Side-chain swaps in a minibinder against an SCP2 domain-containing protein

Methionine, with its flexible, oily side chain, was the signature residue of the site studied here, on an SCP2 domain-containing protein from Phaeocystis antarctica. The binder was a helical miniprotein of 77 residues. Nothing was tested at the bench: all structures and effects on binding were computed.

The target sequence: MSVATFESIQVALSADSKLGTKVGGSLQFVLTGGQGGDSTWVVDCKQAKVSRGAGKADCTVTLSEENFLALASGKLQGMQAFMAGKMKVKGNMMLAQKFGALAGPGAPKSKL

The starting binder sequence: MSEFMIKLADIAAYVLLGEEGFMEGYRVLREIKGYTLDEIFDELERGVVKGLEDEKSKREFRRILRKFRRFVEREMQ

The binder's first helix lay against target M79, Q80, M83, M93, M94 and Q97. The end of its third helix and the following loop met target F82, the strand K88 to K90, and G91. Each mutant was made from, and compared with, the best design up to that point, called the working design.

Mutant 1. Carrying A to V at position 9, the binder was predicted to interact more weakly with the target than the starting design did. Binder A9, in the first helix, had rested against target M79 and Q80. The mutant could not be placed reliably, so its contacts were unknown. Valine branches close to the backbone and may have crowded this spot.

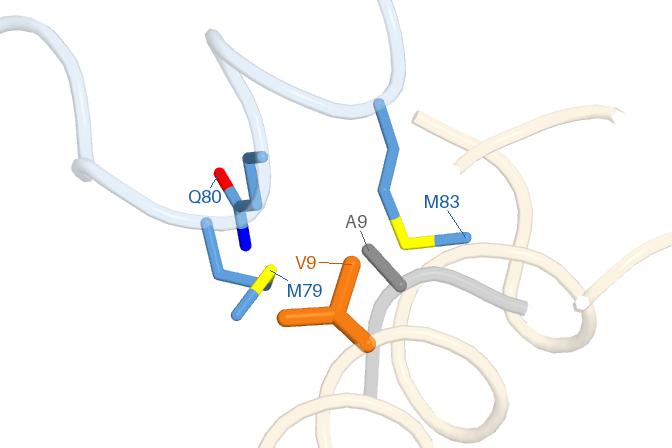
A to V at binder position 9 beside target M79, Q80 and M83, with the old side chain gray, the new one orange and target residues blue. Only one of the repeated predictions is pictured each time, with dashes for its possible hydrogen bonds; the text follows the consensus of the predictions, so the two can differ.

Mutant 2. With G to A at position 47, the binder was predicted to bind better, and this became the working design. The glycine, in the third helix, had only grazed target F82 and M83, whereas alanine settled against M83. Binder M1 also reached target A84, while binder L16 left M93. The added methyl group probably filled a small nonpolar gap and may have steadied the helix.

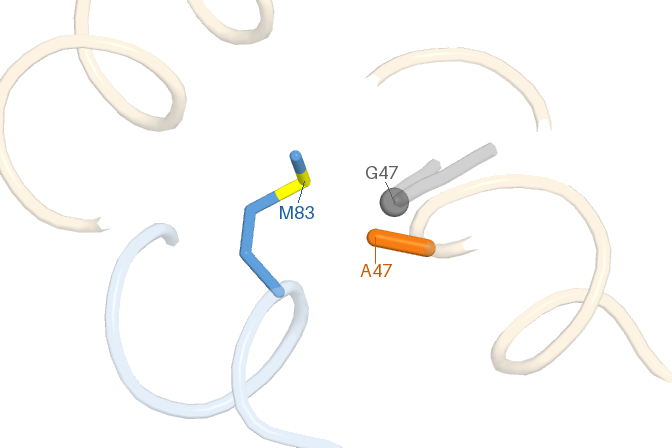
G to A at binder position 47, with target M83.

Mutant 3. The swap of A to P at position 9 merited a look, because it greatly impaired predicted binding. Alanine had by now touched target M79, Q80 and M83, but the proline mutant had no dependable placement. Proline lacks the amide hydrogen that a helix needs for its backbone hydrogen bonds, so it plausibly distorted the first helix.

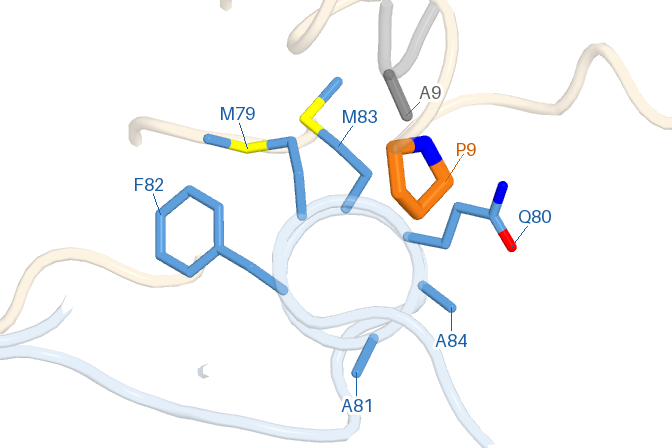
A to P at binder position 9, laid onto the earlier design's pose, with target M79 through A84.

Mutant 4. For A to F at position 9, the computed verdict was weaker binding. The ring kept alanine's partners, target M79, Q80 and M83. Binder A13 and L16 gained contact with Q97, and L16 with M93, but binder M5 and L8 lost M83, and M1 lost A84. The bulky ring seemed to have shifted the helix on the target.

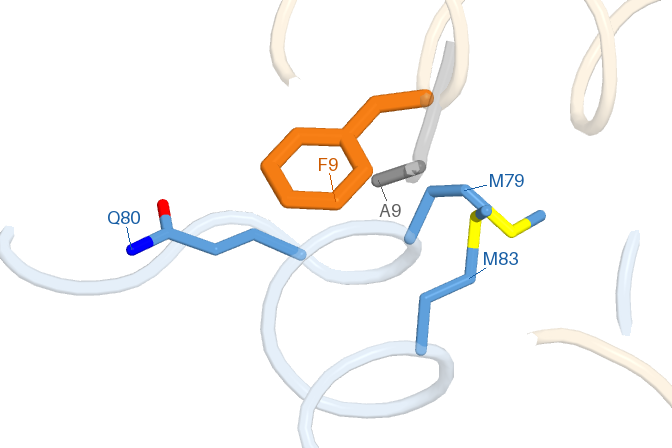
A to F at binder position 9, with target M79, Q80 and M83.

Mutant 5. Carrying A to K at position 13 and L to R at position 16, the binder formed a weaker modelled interaction. Both original first-helix residues had leaned on target M79. The lysine merely brushed M79 and Q97, the arginine lay against M93, and binder L17 lost M79 and M94. Positive charges probably suited this oily patch poorly, though neither swap was tested alone.

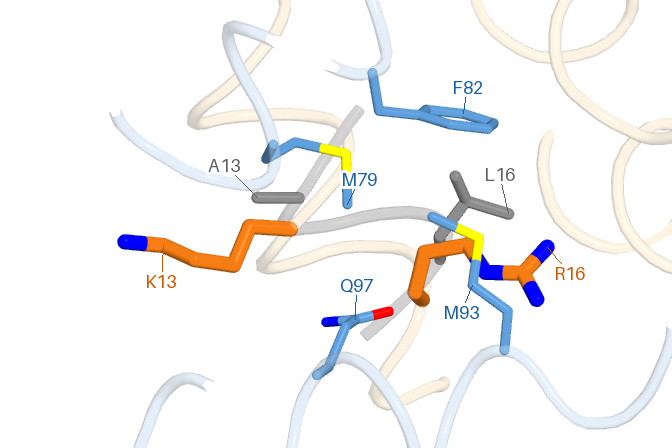
A to K at binder position 13 and L to R at 16, with target M79, F82, M93 and Q97.

Mutant 6. With M to S at position 5 and L to H at position 16, the binder was expected to bind far worse than the working design. Serine gave up the methionine's contact with target M83. Histidine kept M79 and added M93 and Q97, but binder E19 lost its hydrogen bond to Q97. Both swaps made the helix face more polar, a likely cost against methionines.

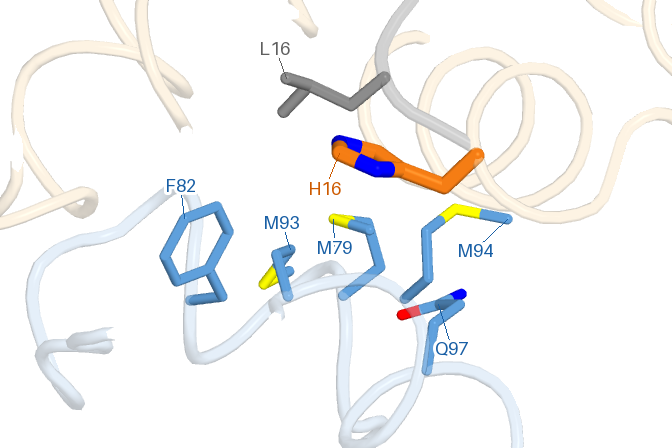
L to H at binder position 16, with target M79, F82, M93, M94 and Q97.

Mutant 7. A to M at position 12 deserved attention, because it sharply reduced predicted binding. The methionine touched target M79 and M83, just as alanine had. Despite some new contacts elsewhere, binder A13 and L17 both came away from M79. The longer side chain may have propped the first helix off the surface, even though its nonpolar chemistry matched.

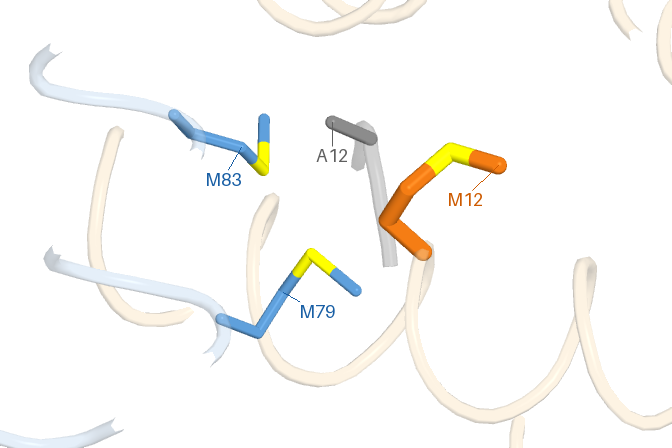
A to M at binder position 12, with target M79 and M83.

Mutant 8. For E to T at position 19 with G to M at position 51, the prediction was much weaker binding. Binder E19, in the second helix, had hydrogen-bonded to target Q97, and G51, ending the third, had bonded backbone to backbone with V89. No trustworthy complex emerged. A shorter reach toward Q97 or crowding beside the strand could each have been responsible.

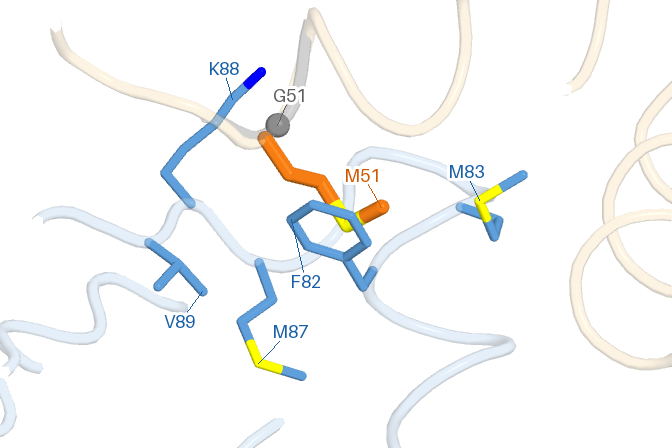
G to M at binder position 51, laid onto the earlier design's pose, with target F82, M83, M87, K88 and V89.

Mutant 9. Carrying L to Y at position 52, the binder made a weaker predicted interaction. This loop leucine had sat against target F82, and tyrosine extended the contact to V89 and M93. Binder L16 gained M93 and Q97, but M5, L8 and A12 all lost target M83. The larger ring with its polar hydroxyl perhaps fitted this nonpolar patch less well, despite touching more of it.

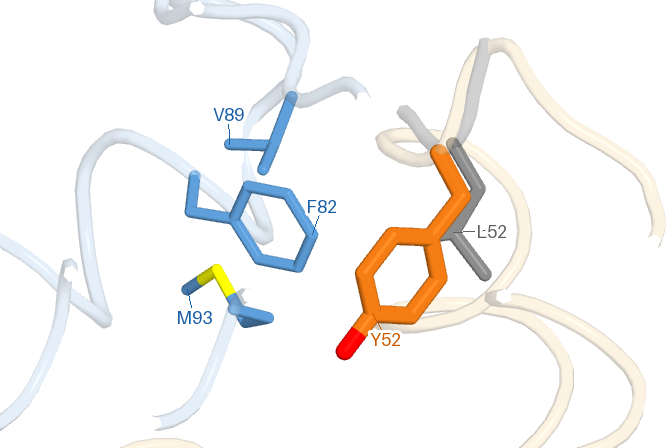
L to Y at binder position 52, with target F82, V89 and M93.

Mutant 10. With E to T at position 19 and E to W at position 53, the binder was predicted to bind far worse. Binder E53, in the loop, had lain along target K88 to K90 and shared a backbone hydrogen bond with V89. The mutant's position was uncertain. Tryptophan removed a negative charge beside target lysines, but its effect could not be separated from removing the Q97 partner at position 19.

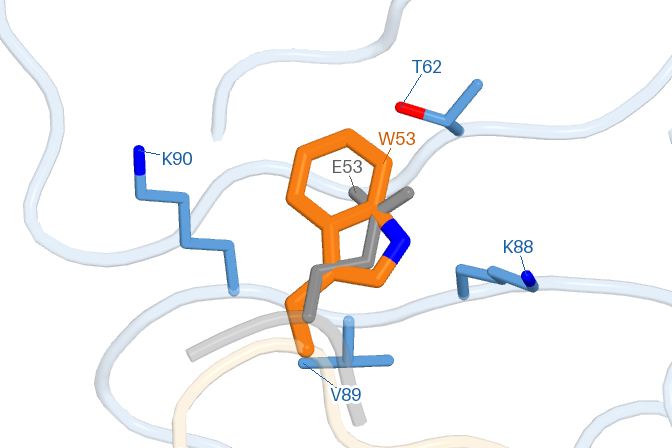
E to W at binder position 53, with target T62, K88, V89 and K90.

Mutant 11. The pairing of E to L at position 19 with D to R at position 54 was of interest, because it severely impaired computed binding. Binder D54, in the loop, had touched target K90 and hydrogen-bonded to the G91 backbone. Again no reliable complex formed. Arginine may have been repelled by K90, and leucine's side chain could not hydrogen-bond to Q97.

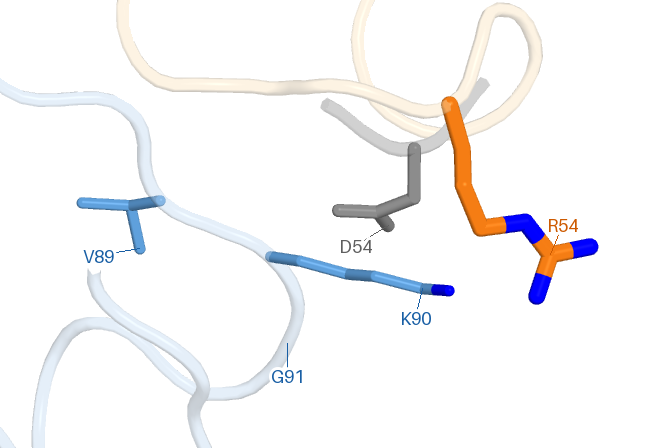
D to R at binder position 54, laid onto the earlier design's pose, with target V89, K90 and G91.

Mutant 12. For A to L at position 9, the modelled result was much weaker binding. Leucine retained target M79, Q80 and M83, and the surrounding contacts shifted as they had with phenylalanine, away from M83 and A84 and toward M93 and Q97. Room at this position appeared limited, although the contacts did not explain why leucine fared worse than the larger ring.

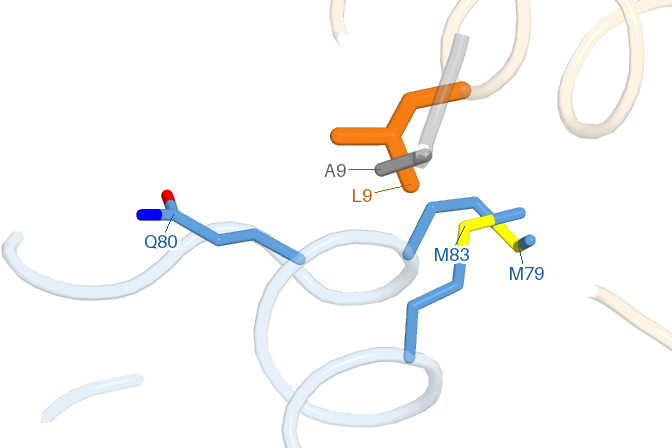
A to L at binder position 9, with target M79, Q80 and M83.

Mutant 13. Carrying K to E at position 33, the binder formed a far stronger predicted interaction and became the working design. Neither residue at this loop position made lasting contact with the target. Binder A13 gained a backbone hydrogen bond to target Q97, L16 gained M93 and Q97, and M5, L8 and A12 left M83. Similar shifts had accompanied poorer mutants, so they did not explain the gain. The charge reversal may have favored the binder's fold or complemented the lysine-rich target from a distance.

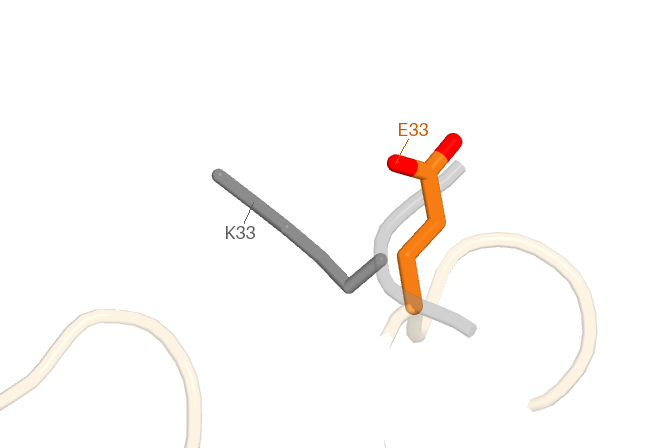
K to E at binder position 33, with the old binder laid onto the new pose and no target residue near enough to draw.

Mutant 14. With K to E at position 50 and E to Y at position 53, the binder was expected to bind far worse. Binder E50, in the third helix, made a backbone hydrogen bond to target K88, where lysine had only skimmed M83 and K88. Tyrosine kept the backbone bond to V89 and lay against K88 and K90. The first helix regained M83 but lost contacts with M93 and Q97. Moving the negative charge from position 53 to 50 evidently did not preserve the fit, though either swap could have been responsible.

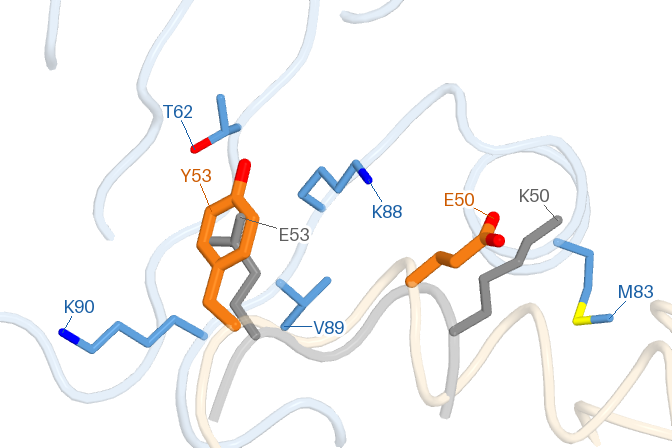
K to E at binder position 50 and E to Y at 53, with target T62, M83, K88, V89 and K90.

Mutant 15. Y to A at position 14 together with F to K at position 22 merited a look, because it improved predicted binding, and the pair entered the working design. These positions, in the first and second helices, had no persistent target contact before or after. The interface thus offered no explanation. Removing the aromatic rings may have changed how the binder's own helices sat together.

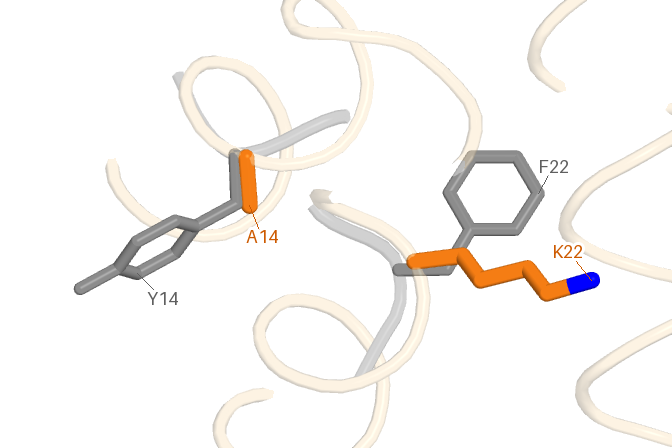
Y to A at binder position 14 and F to K at 22, with no target residue near enough to draw.

Mutant 16. For A to F at position 9, now made in the updated working design, the prediction was much weaker binding. Alanine had touched target M79 and Q80, while the ring met Q80 and M83 and gave up M79. As in the earlier background, the helix face seemed too close to the target to accept a larger side chain.

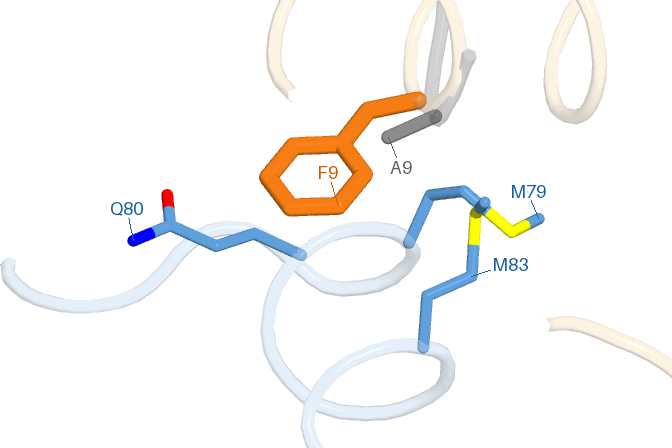
A to F at binder position 9, with target M79, Q80 and M83.

Mutant 17. Carrying G to V at position 51 and S to L at position 57, the binder formed a far weaker modelled interaction. Valine pressed against target F82 and M83, and the backbone bond to V89 disappeared, as did that from binder K50 to K88. Leucine, in the fourth helix, lost serine's hydrogen bond to the G91 backbone. A new salt bridge from binder E53 to target K88 did not compensate, suggesting that close backbone pairing mattered more.

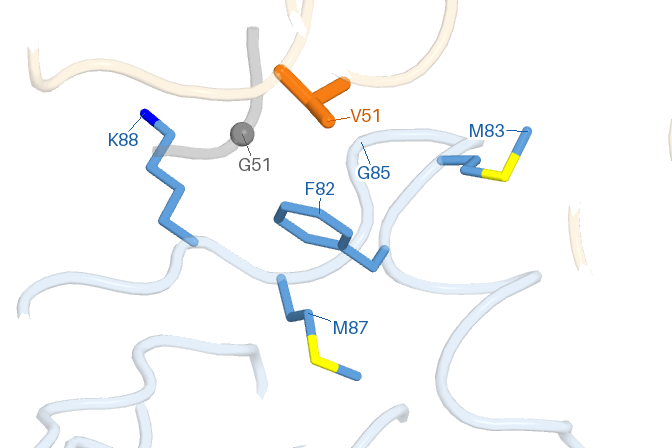
G to V at binder position 51, with target F82, M83, G85, M87 and K88.

Mutant 18. With L to Q at position 52 and E to G at position 53, the binder was predicted to bind far worse. Leucine had nestled among target F82, V89 and M93, whereas glutamine met K88 instead. Glycine scarcely reached V89, and the backbone bonds from binder positions 50, 51 and 53 to the strand were lost. Removing a nonpolar anchor while adding flexibility probably unseated the loop.

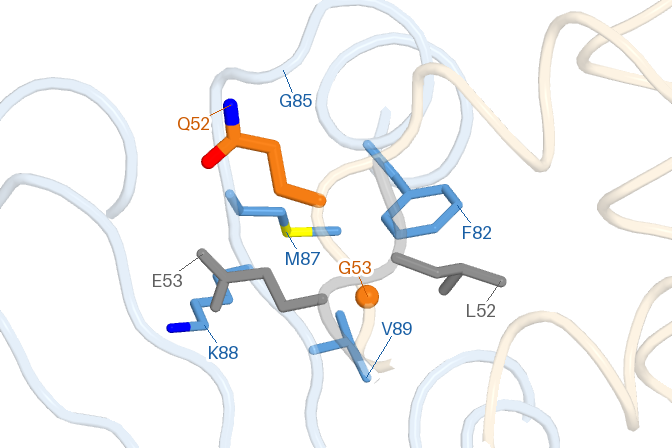
L to Q at binder position 52 and E to G at 53, with the old binder laid onto the new pose and target F82, G85, M87, K88 and V89 drawn.

Mutant 19. A to D at position 13 with L to A at position 17 was of interest, because it left predicted binding about the same, and the working design was retained. Aspartate kept target M79 and hydrogen-bonded to Q97, as alanine's backbone had. Alanine at position 17 only grazed Q97, where leucine had covered Q97 and K98. A better polar fit may have offset the lost packing, or both swaps may have mattered little.

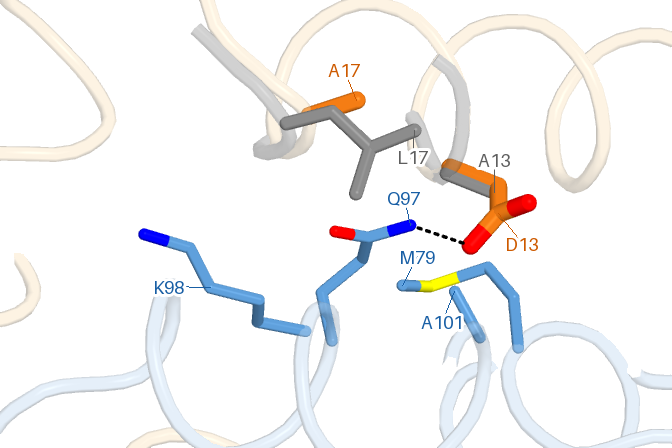
A to D at binder position 13 and L to A at 17, with target M79, Q97, K98 and A101.

The best design overall was mutant 15, which combined G to A at position 47, K to E at position 33, Y to A at position 14 and F to K at position 22. It was predicted to bind far better than the starting design, with a confidently modelled interface.

The final binder sequence: MSEFMIKLADIAAAVLLGEEGKMEGYRVLREIEGYTLDEIFDELERAVVKGLEDEKSKREFRRILRKFRRFVEREMQ

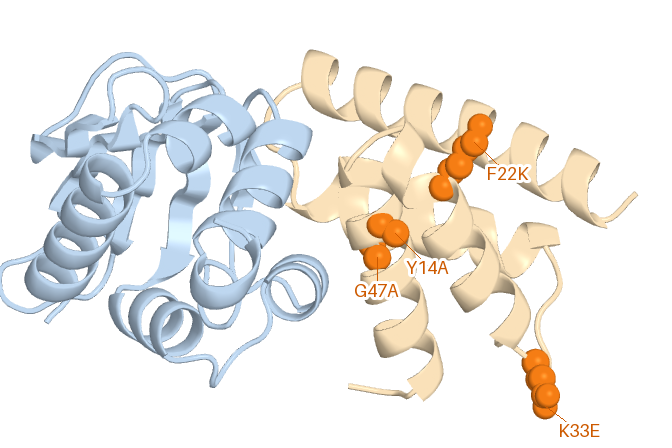
The final complex, with the target pale blue, the binder pale orange and side chains that differ from the start as orange spheres.

Against the target's methionine-rich helices, the predictions favored small nonpolar side chains where the binder came closest: alanine at positions 9 and 12, facing M79, and at 47, facing M83. Leucine was favored at 52, against F82, V89 and M93, and at 16, against M93 and Q97, though position 16 was only changed in pairs. Positions 13 and 17 tolerated aspartate and alanine together.

Along target K88 to G91, the predictions favored keeping the backbone pairing and its neighbors: binder K50, G51, E53, D54 and S57. This evidence came from double swaps, as did the case for keeping E19, whose bond to Q97 was absent from the final interface. Away from the target, glutamate at 33 and the pair of alanine at 14 and lysine at 22 helped for reasons the contacts did not reveal. The changes to avoid, on these predictions, were extra bulk at 9, 12, 51 or 52, proline in the first helix, and positive charge facing the target's methionines or lysines.